The starting design is a nanobody set against a mostly helical face of a DUF86 domain-containing protein from Salinisphaera. Numbering runs sequentially along each chain, without an antibody scheme.

Target: MTRRPETYIYDALQAANAIEAFVVGQGYADYQESALLRSAVERQFEIIGEALNRLRQLDVELFARVRGGRQAIGLRNILIHGYASVDDAIVWATLEQDLPLMQVDLETLIASNPSDQ

Starting nanobody: QVQLQESGGGLVQTGGSLRLSCKASGRTSNIRAMAWSRQAPGKQREFVASIASYGDDTYYSGSVKGRFTVSRDNAKETVYLQMNDLKPEDSAVYYCAARVVIVTGSRATRTDYWGRGTQVTVSS

A model of the two together, with the target as the first chain:
Amino acid sequence: MTRRPETYIYDALQAANAIEAFVVGQGYADYQESALLRSAVERQFEIIGEALNRLRQLDVELFARVRGGRQAIGLRNILIHGYASVDDAIVWATLEQDLPLMQVDLETLIASNPSDQ
Amino acid sequence: QVQLQESGGGLVQTGGSLRLSCKASGRTSNIRAMAWSRQAPGKQREFVASIASYGDDTYYSGSVKGRFTVSRDNAKETVYLQMNDLKPEDSAVYYCAARVVIVTGSRATRTDYWGRGTQVTVSS
């Protein structure tokens, strides 16, 4: 089943924005102390990584325009294989360092390739 | 460089309703999400509700889901918290927060701004 690239871009952006809404006003210490927050954030990174992995398979040049995309795919792979031992610092670093860049690039791609049909 | 101003707090009886407002001013175009948190005396500040700037998706803590509704009026740069069926345990100072993300070149700067808070007191 083939989906359009815009679907994966939208899914990744929606999940990225969910993470920002979960963590607004919270720092790493809050993240470390809340299993609920960690589970919510991890689930969204799994969604982001899956969506970007599918975007890469469908249109590698479009995927290459998303900064942090490889890191997000790598994080997803860690999350699905390391459920009991996931390093919170790695997830938080991805959130701090890669997520904002991904969001801007995903927004730019949606604005440049609207699925307004 | 974002300022947040909460309003709408007050005293209300159990079962009553209040609507809180948080008006954002300054450089608001880079706000990615806004949230409400609350802090009761002797307790840690806790998440209440949030709204993402993209898609207007909303999220709630379990203790308020079904009773509280967060919404946004982008024209007024204001986020609201409609609080229904209030309980004494909802008594707290309610704070508005905004996450601002600025990307310049390959660099991202992330800052959370907080309001001063507004008191909500629910009497039995």
């Amino acid at each position: 089943m083939t989906r359009r690239p815009e679907t994966y871009i939208y899914d990744a952006l929606q999940a990225a924005n969910a993470i920002e809404a979960f963590v607004v006003g919270q720092g790493y210490a809050d993240y470390q102390e809340s299993a609920l927050l960690r589970s919510a954030v991890e689930r969204q990174f799994e969604i982001i990584g899956e969506a970007l992995n599918r975007l890469r398979q469908l249109d590698v040049e479009l995927f290459a325009r998303v900064r942090g995309g490889r890191q997000a795919i790598g994080l997803r792979n860690i999350l699905i294989h390391g459920y009991a031992s996931v390093d919170d610092a790695i997830v938080w670093a991805t959130l701090e360092q890669d997520l904002p860049l991904m969001q801007v690039d995903l927004e730019t791609l949606i604005a440049s390739n609207p699925s307004d049909q | 460089q974002v300022q947040l101003q909460e309003s709408g707090g007050g005293l209300v009886q159990t079962g009553g309703s209040l609507r809180l407002s948080c008006k954002a001013s300054g450089r608001t175009s880079n706000i990615r999400a806004m949230a409400w948190s609350r802090q009761a005396p002797g307790k840690q500040r806790e998440f209440v509700a949030s709204i993402a700037s993209y898609g207007d998706d909303t999220y709630y803590s379990g203790s308020v889901k079904g009773r509280f509704t967060v919404s946004r009026d982008n024209a007024k740069e204001t986020v609201y918290l409609q609080m229904n069926d209030l309980k004494p345990e909802d008594s707290a100072v309610y704070y508005c927060a905004a996450r601002v993300v600025i990307v310049t070149g390959s660099r991202a700067t992330r800052t959370d701004y907080w309001g001063r808070g507004t008191q909500v007191t629910v009497s039995s």

CDR1 and CDR2 lie along the target helix carrying Asn17, Glu20, Ala21 and Phe22. CDR3 spans the following loop, at target Val24 and Gly25, and a second stretch from Leu95 to Val104. The binder's Arg32 and Arg99 form salt bridges with target Glu107 and Glu20, respectively.

All structures and effects here come from computer predictions of the interface, not from measurement. Each step modifies the parent, the best design so far.

## Step 1: positions 52, 106 and 110

For the p.Ala52Leu, p.Ser106Gly and p.Arg110Trp variant, we'd expect binding on par with the parent's. Leu52 gains target Ala21, while position 106 stays peripheral. Trp110 trades arginine's hydrogen bonds to the target backbone at Leu95 and Glu96 for new packing on target Trp92. Gains and losses may cancel, and the parent stays.

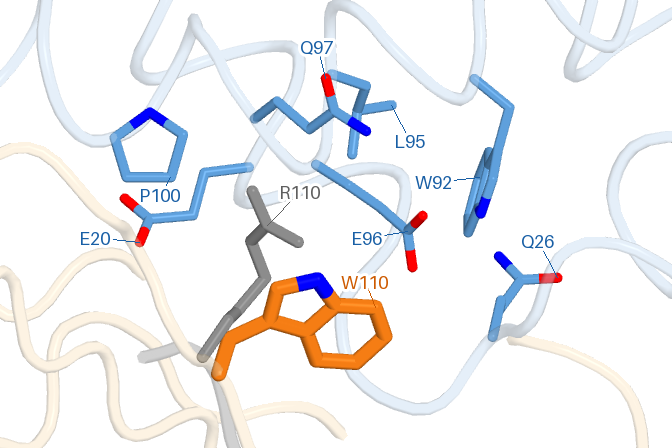
p.Arg110Trp near target Trp92, Leu95 and Glu96, with the old side chain gray, the new one orange and target residues blue. Each close-up shows one of several predicted models, with close polar atoms joined by dashes; a bond that most other predictions lack is treated as absent in the text.

## Step 2: positions 32, 52 and 112

The modeled complex suggests that p.Arg32Glu, p.Ala52Val and p.Asp112Asn leave binding about unchanged. Glu32 replaces a salt bridge with a like charge near target Glu107, and Val52 still meets target Asn17. Asn112 adds a hydrogen bond to the target's Gln26 backbone, and the binder's Arg99 gains a salt bridge with target Glu96, perhaps compensating. Nothing is kept.

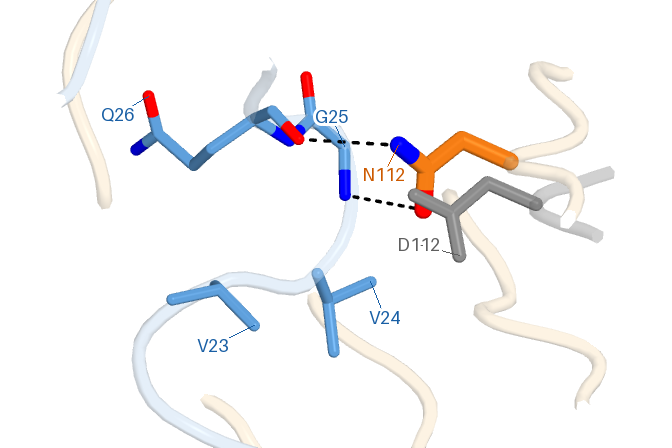
p.Asp112Asn beside target Val24, Gly25 and Gln26.

## Step 3: positions 50, 108 and 112

With p.Ser50Thr, p.Ala108Asp and p.Asp112Asn, predicted binding strength shrinks. Thr50 keeps serine's contacts with target Ala21, and Asn112 behaves as before, so the contacts offer little explanation. Asp108's charge against the target's nonpolar Pro100 is one possible cost. The parent stays.

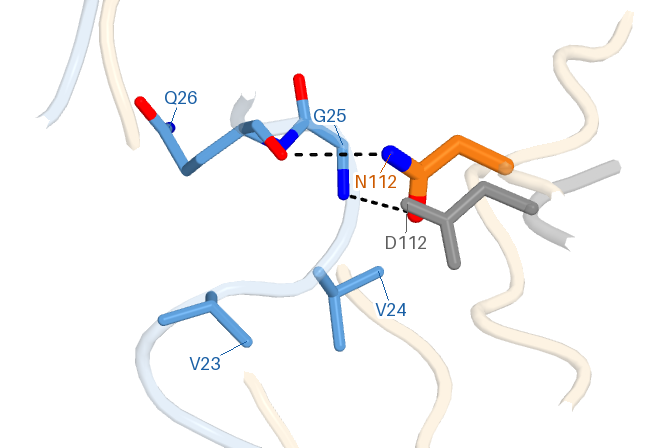
p.Asp112Asn with target Val23 through Gln26.

## Step 4: positions 32, 54 and 57

My read on p.Arg32Thr, p.Tyr54Leu and p.Asp57Leu: probably no real difference in predicted affinity. Thr32 gives up the salt bridge but hydrogen-bonds to target Glu20. Leu54 loses target Tyr10, while Leu57 packs on target Gln14, which aspartate only brushed. Arg32's charge again looks dispensable. None is carried forward.

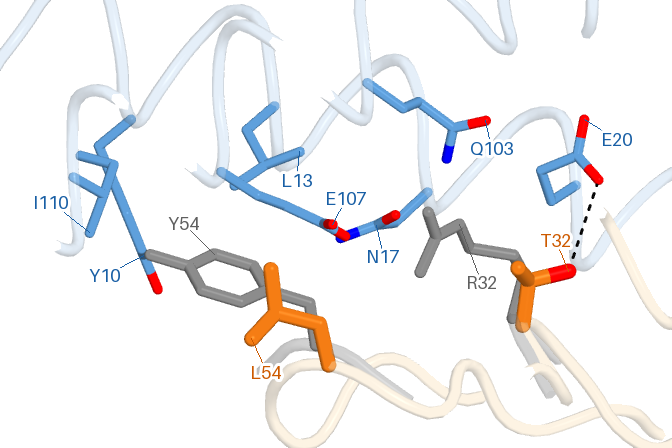
p.Tyr54Leu and p.Arg32Thr near target Leu13, Asn17, Glu20 and Glu107.

## Step 5: positions 32, 54 and 59

Carrying p.Arg32Ile, p.Tyr54Gln and p.Tyr59Lys, the binder is predicted to underperform the parent badly. Ile32 loses the salt bridge, and Gln54 only grazes the target. Lys59 retains target Phe22 but leaves Ala18 and Ala21. Removing both aromatic rings probably uncovers nonpolar surface, though no single substitution can be blamed. The parent stays.

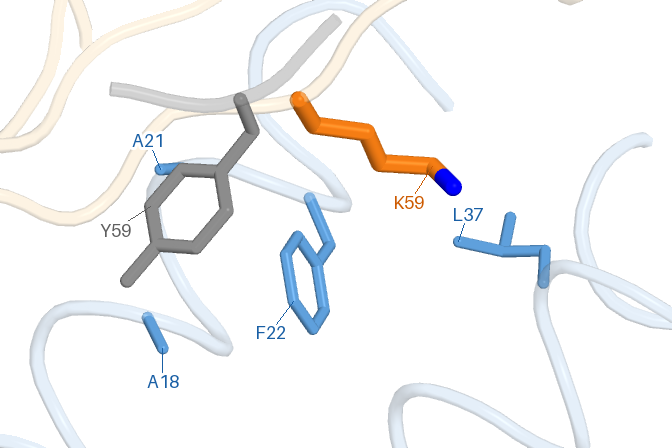
p.Tyr59Lys beside target Ala18, Ala21 and Phe22.

## Step 6: positions 103, 109 and 110

For p.Val103Ile, p.Thr109Gly and p.Arg110His, we'd expect stronger binding than the parent's. The contacts don't explain why. Ile103 keeps target Val104 but loses Leu101, Gly109 just reaches target Glu96, and His110 gives up arginine's hydrogen bonds to the target backbone. Glycine may let the loop settle more comfortably. All three enter the new parent.

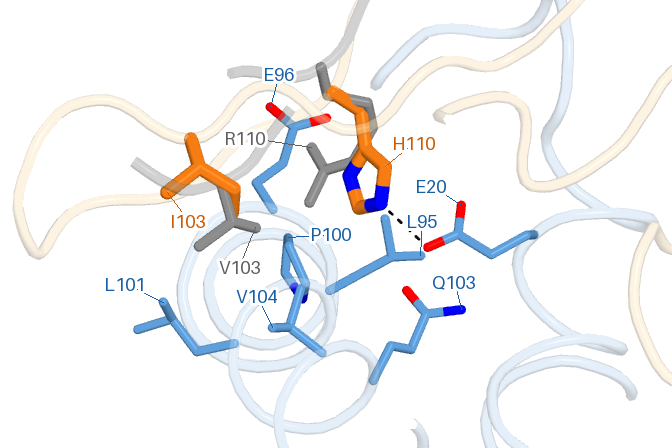
p.Arg110His and p.Val103Ile near target Leu95, Glu96, Leu101 and Val104.

## Step 7: position 101

The model suggests that p.Val101Ile tightens binding. Isoleucine rests on target Pro100, as valine did, with one more carbon. Nearby, the binder's Gly109 and His110 gain backbone hydrogen bonds with target Glu96, and His110 packs on target Leu95. A slightly fuller hydrophobic side chain seems to seat the loop better. Ile101 is kept.

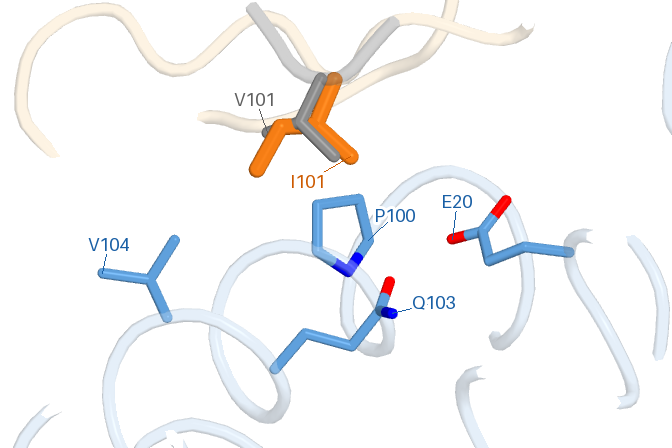
p.Val101Ile beside target Pro100, Gln103 and Val104.

## Step 8: positions 97, 106 and 112

With p.Ala97Pro, p.Ser106Gly and p.Asp112Glu, computed binding strength holds about steady. Pro97 gains packing on target Val24 and Gly25, Glu112 keeps the hydrogen bond to that glycine's backbone, and Gly106 remains marginal. The newly gained bonds to target Glu96 disappear, possibly offsetting the packing. The parent stays.

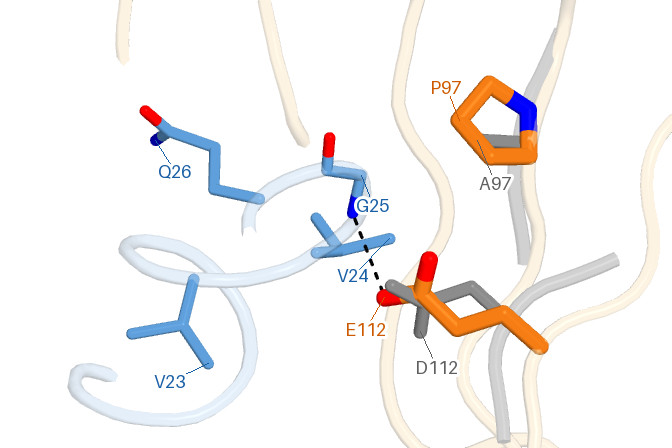
p.Asp112Glu and p.Ala97Pro near target Val24 and Gly25.

## Step 9: position 33

My read on p.Ala33Trp: probably a large loss in predicted affinity. Alanine fits against target Glu20, Ala21 and Val24. Tryptophan reaches target Asn17 but loses Ala21, and the binder's Arg32, Ala52 and Tyr54 all shed contacts. The bulky ring likely props the surfaces apart, so Ala33 stays.

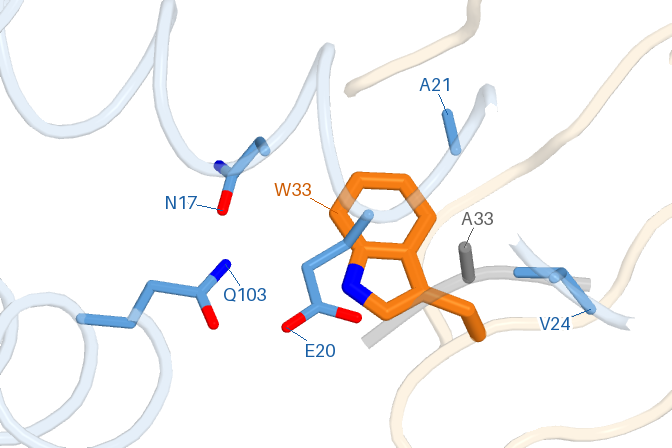
p.Ala33Trp against target Asn17, Glu20, Ala21 and Val24.

## Step 10: position 54

With p.Tyr54Phe, the binder is predicted to perform like the parent. The ring still packs on target Tyr10, Leu13 and Asn17, and adds Gln14. The hydroxyl apparently contributes little, and Tyr54 stays.

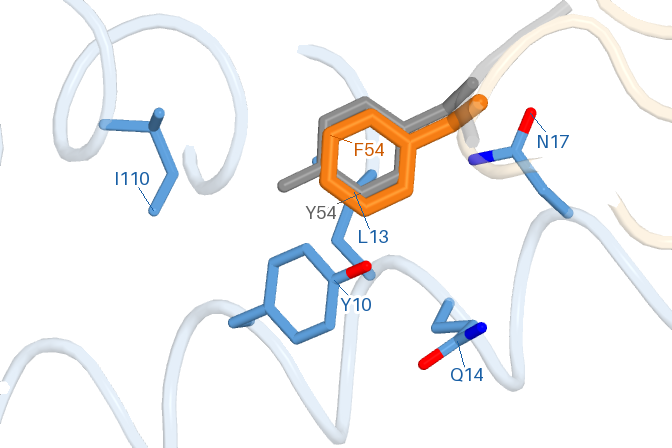
p.Tyr54Phe among target Tyr10, Leu13, Gln14 and Asn17.

## Step 11: positions 35, 50 and 59

For p.Ala35Asn, p.Ser50Asn and p.Tyr59Arg, we'd expect much weaker binding. Asn35 and Arg59 add hydrogen bonds to the target backbone at Val24 and Phe22, and Asn50 keeps serine's bond to target Ala21. However, Arg59 leaves target Ala18 and Ala21, and CDR3 loses bonds to target Glu96. Polar groups may cost more to bury here than their bonds repay. All three are dropped.

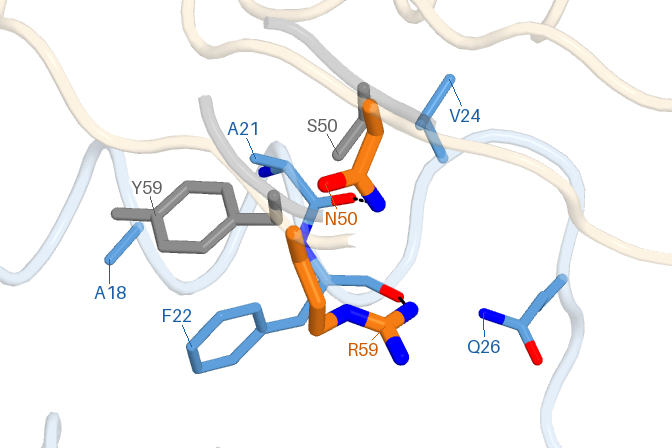
p.Tyr59Arg and p.Ser50Asn near target Ala18, Ala21 and Phe22.

## Step 12: positions 57, 107 and 108

The modeled complex suggests that p.Asp57Phe, p.Arg107Thr and p.Ala108Gly tighten binding. Where aspartate only skimmed target Gln14, Phe57 covers target Ala18, Ala21 and Phe22, taking over Ala21 from the binder's Tyr59. Thr107 barely reaches the target, and Gly108 loosens alanine's packing on target Pro100 and Leu101. An aromatic ring on a nonpolar patch is the likeliest benefit, though it is not tested alone. All three join the parent.

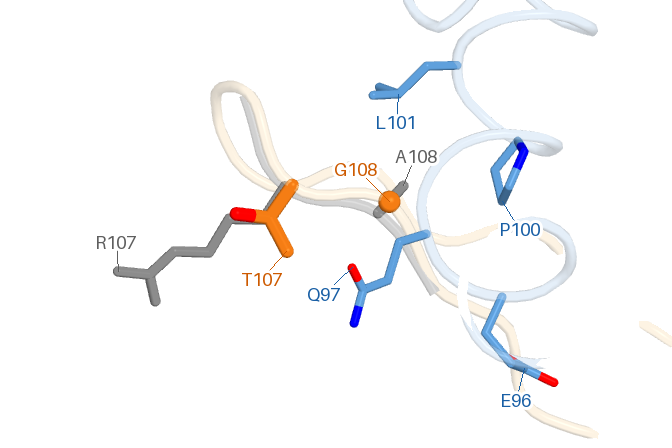
p.Ala108Gly and p.Arg107Thr near target Glu96, Gln97, Pro100 and Leu101.

## Step 13: positions 35, 99 and 112

With p.Ala35Tyr, p.Arg99Met and p.Asp112Ala, predicted binding strength falls sharply. Met99 cannot form arginine's salt bridges with target Glu20 and Glu96, and Ala112 loses the hydrogen bond to target Gly25. Tyr35 adds packing on that glycine, but the binder's Ala33 loses contacts. Lost polar anchors and crowding could both contribute. The parent stays.

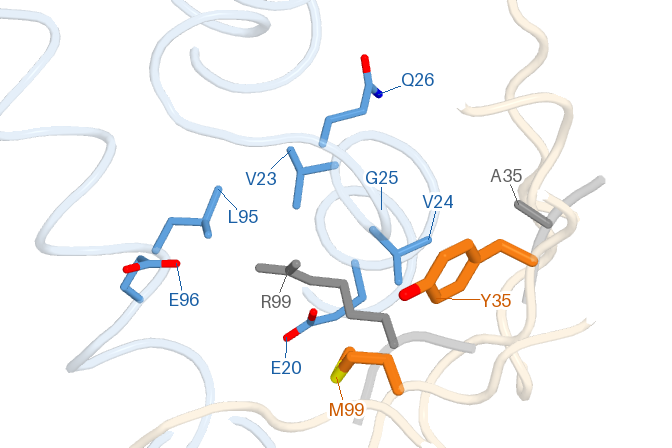
p.Arg99Met and p.Ala35Tyr near target Glu20, Val24, Gly25 and Glu96.

## Step 14: position 50

My read on p.Ser50Leu: probably a large drop in predicted affinity. Leucine gains target Phe22 but cannot hydrogen-bond to the target's Ala21 backbone, and the binder's Ala33 slips off target Val24. Threonine and asparagine kept that bond yet appeared in losing combinations, so serine's small size may matter too. Ser50 stays.

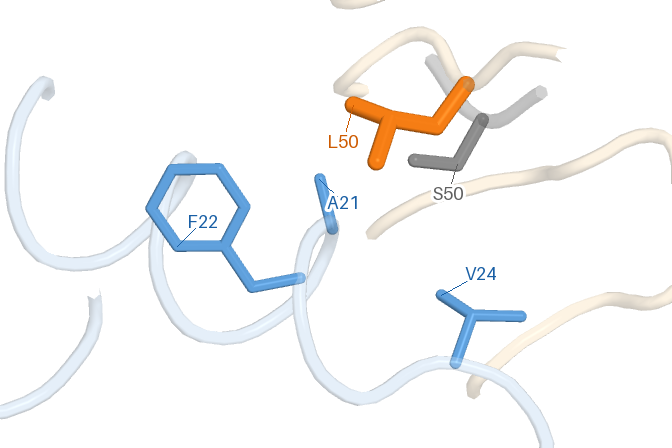
p.Ser50Leu beside target Ala21, Phe22 and Val24.

## Step 15: positions 57, 108 and 110

Given p.Phe57Pro, p.Gly108Ala and p.His110Arg, the binder is predicted to fall far short of the parent. Pro57 abandons the nonpolar patch, while Ala108 regains packing on target Pro100 and Leu101. In this parent, His110 hydrogen-bonds to target Glu20 and Glu96. Arg110 forms only a salt bridge with Glu96, which the binder's Arg99 loses. The arginines may compete, and the missing ring probably hurts too. Nothing is kept.

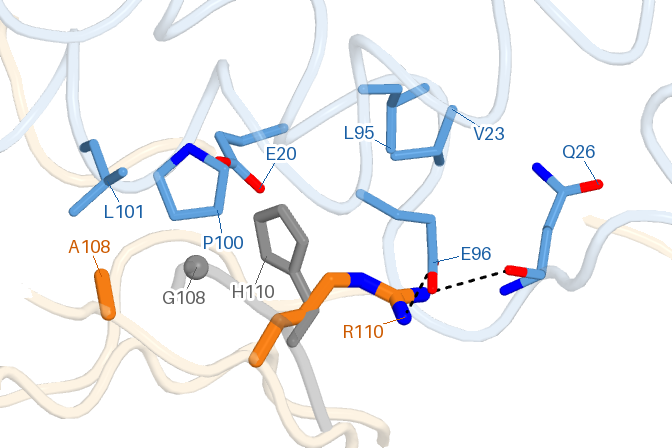
p.His110Arg and p.Gly108Ala near target Glu20, Glu96, Pro100 and Leu101.

## Step 16: positions 33, 50 and 55

For p.Ala33Glu, p.Ser50Arg and p.Gly55Pro, we'd expect far weaker binding. The variant cannot be placed reliably on the target, so its contacts are unknown. Large charged residues replace two small ones that sat against target Ala21, and proline may strain CDR2, but these explanations are conjecture. The parent stays.

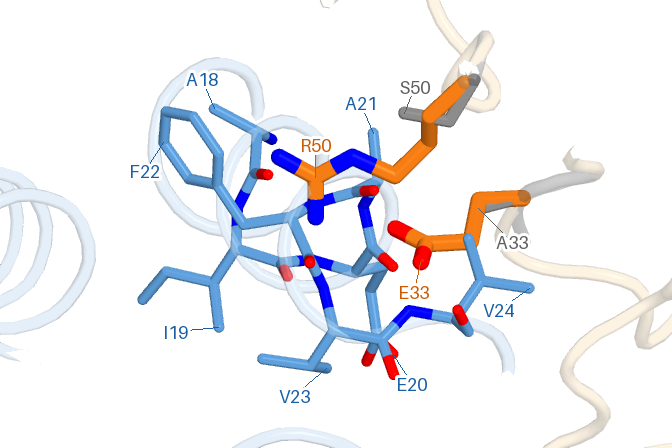
p.Ala33Glu and p.Ser50Arg laid onto the parent's pose, near target Glu20, Ala21 and Val24.

## The resulting design

The best design comes from step 12 and carries p.Asp57Phe, p.Val101Ile, p.Val103Ile, p.Arg107Thr, p.Ala108Gly, p.Thr109Gly and p.Arg110His. Its interface is confidently modeled, and it is predicted to bind far better than the start.

Final nanobody: QVQLQESGGGLVQTGGSLRLSCKASGRTSNIRAMAWSRQAPGKQREFVASIASYGDFTYYSGSVKGRFTVSRDNAKETVYLQMNDLKPEDSAVYYCAARVIIITGSTGGHTDYWGRGTQVTVSS

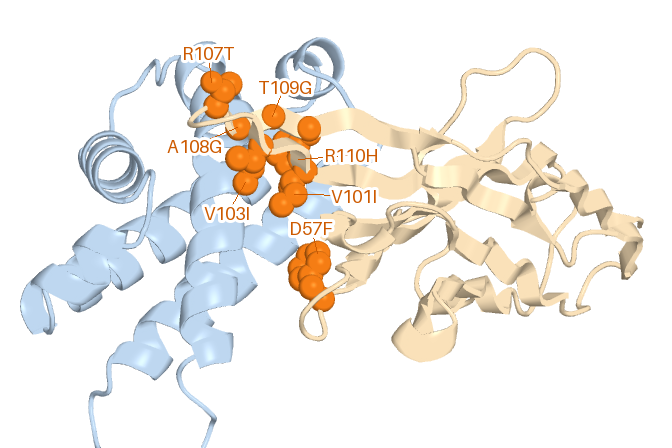
The whole final complex, with the target pale blue, the binder pale orange and side chains that differ from the start as orange spheres.

Against target Ala21 and Val24, the predictions favor small binder residues: Ala33, Ser50 with its hydrogen bond to the target backbone, and probably Ala35. The nonpolar patch of target Ala18, Ala21 and Phe22 suits aromatic rings at binder positions 57 and 59, while target Pro100, Leu101 and Val104 suit the hydrophobic pair Ile101 and Ile103.

The favored design meets target Glu20 and Glu96 with Arg99 and His110, bonds Gly109 to the Glu96 backbone, and holds target Gly25 through Asp112. Apart from Ile101, its changes arrive in groups, so their individual worth is uncertain. Binder positions 32, 52 and 106 look tolerant, as does 54 if it stays hydrophobic. The predictions argue against bulk at 33 and 50 and, less directly, against charge at 59 or removing Arg99's charge.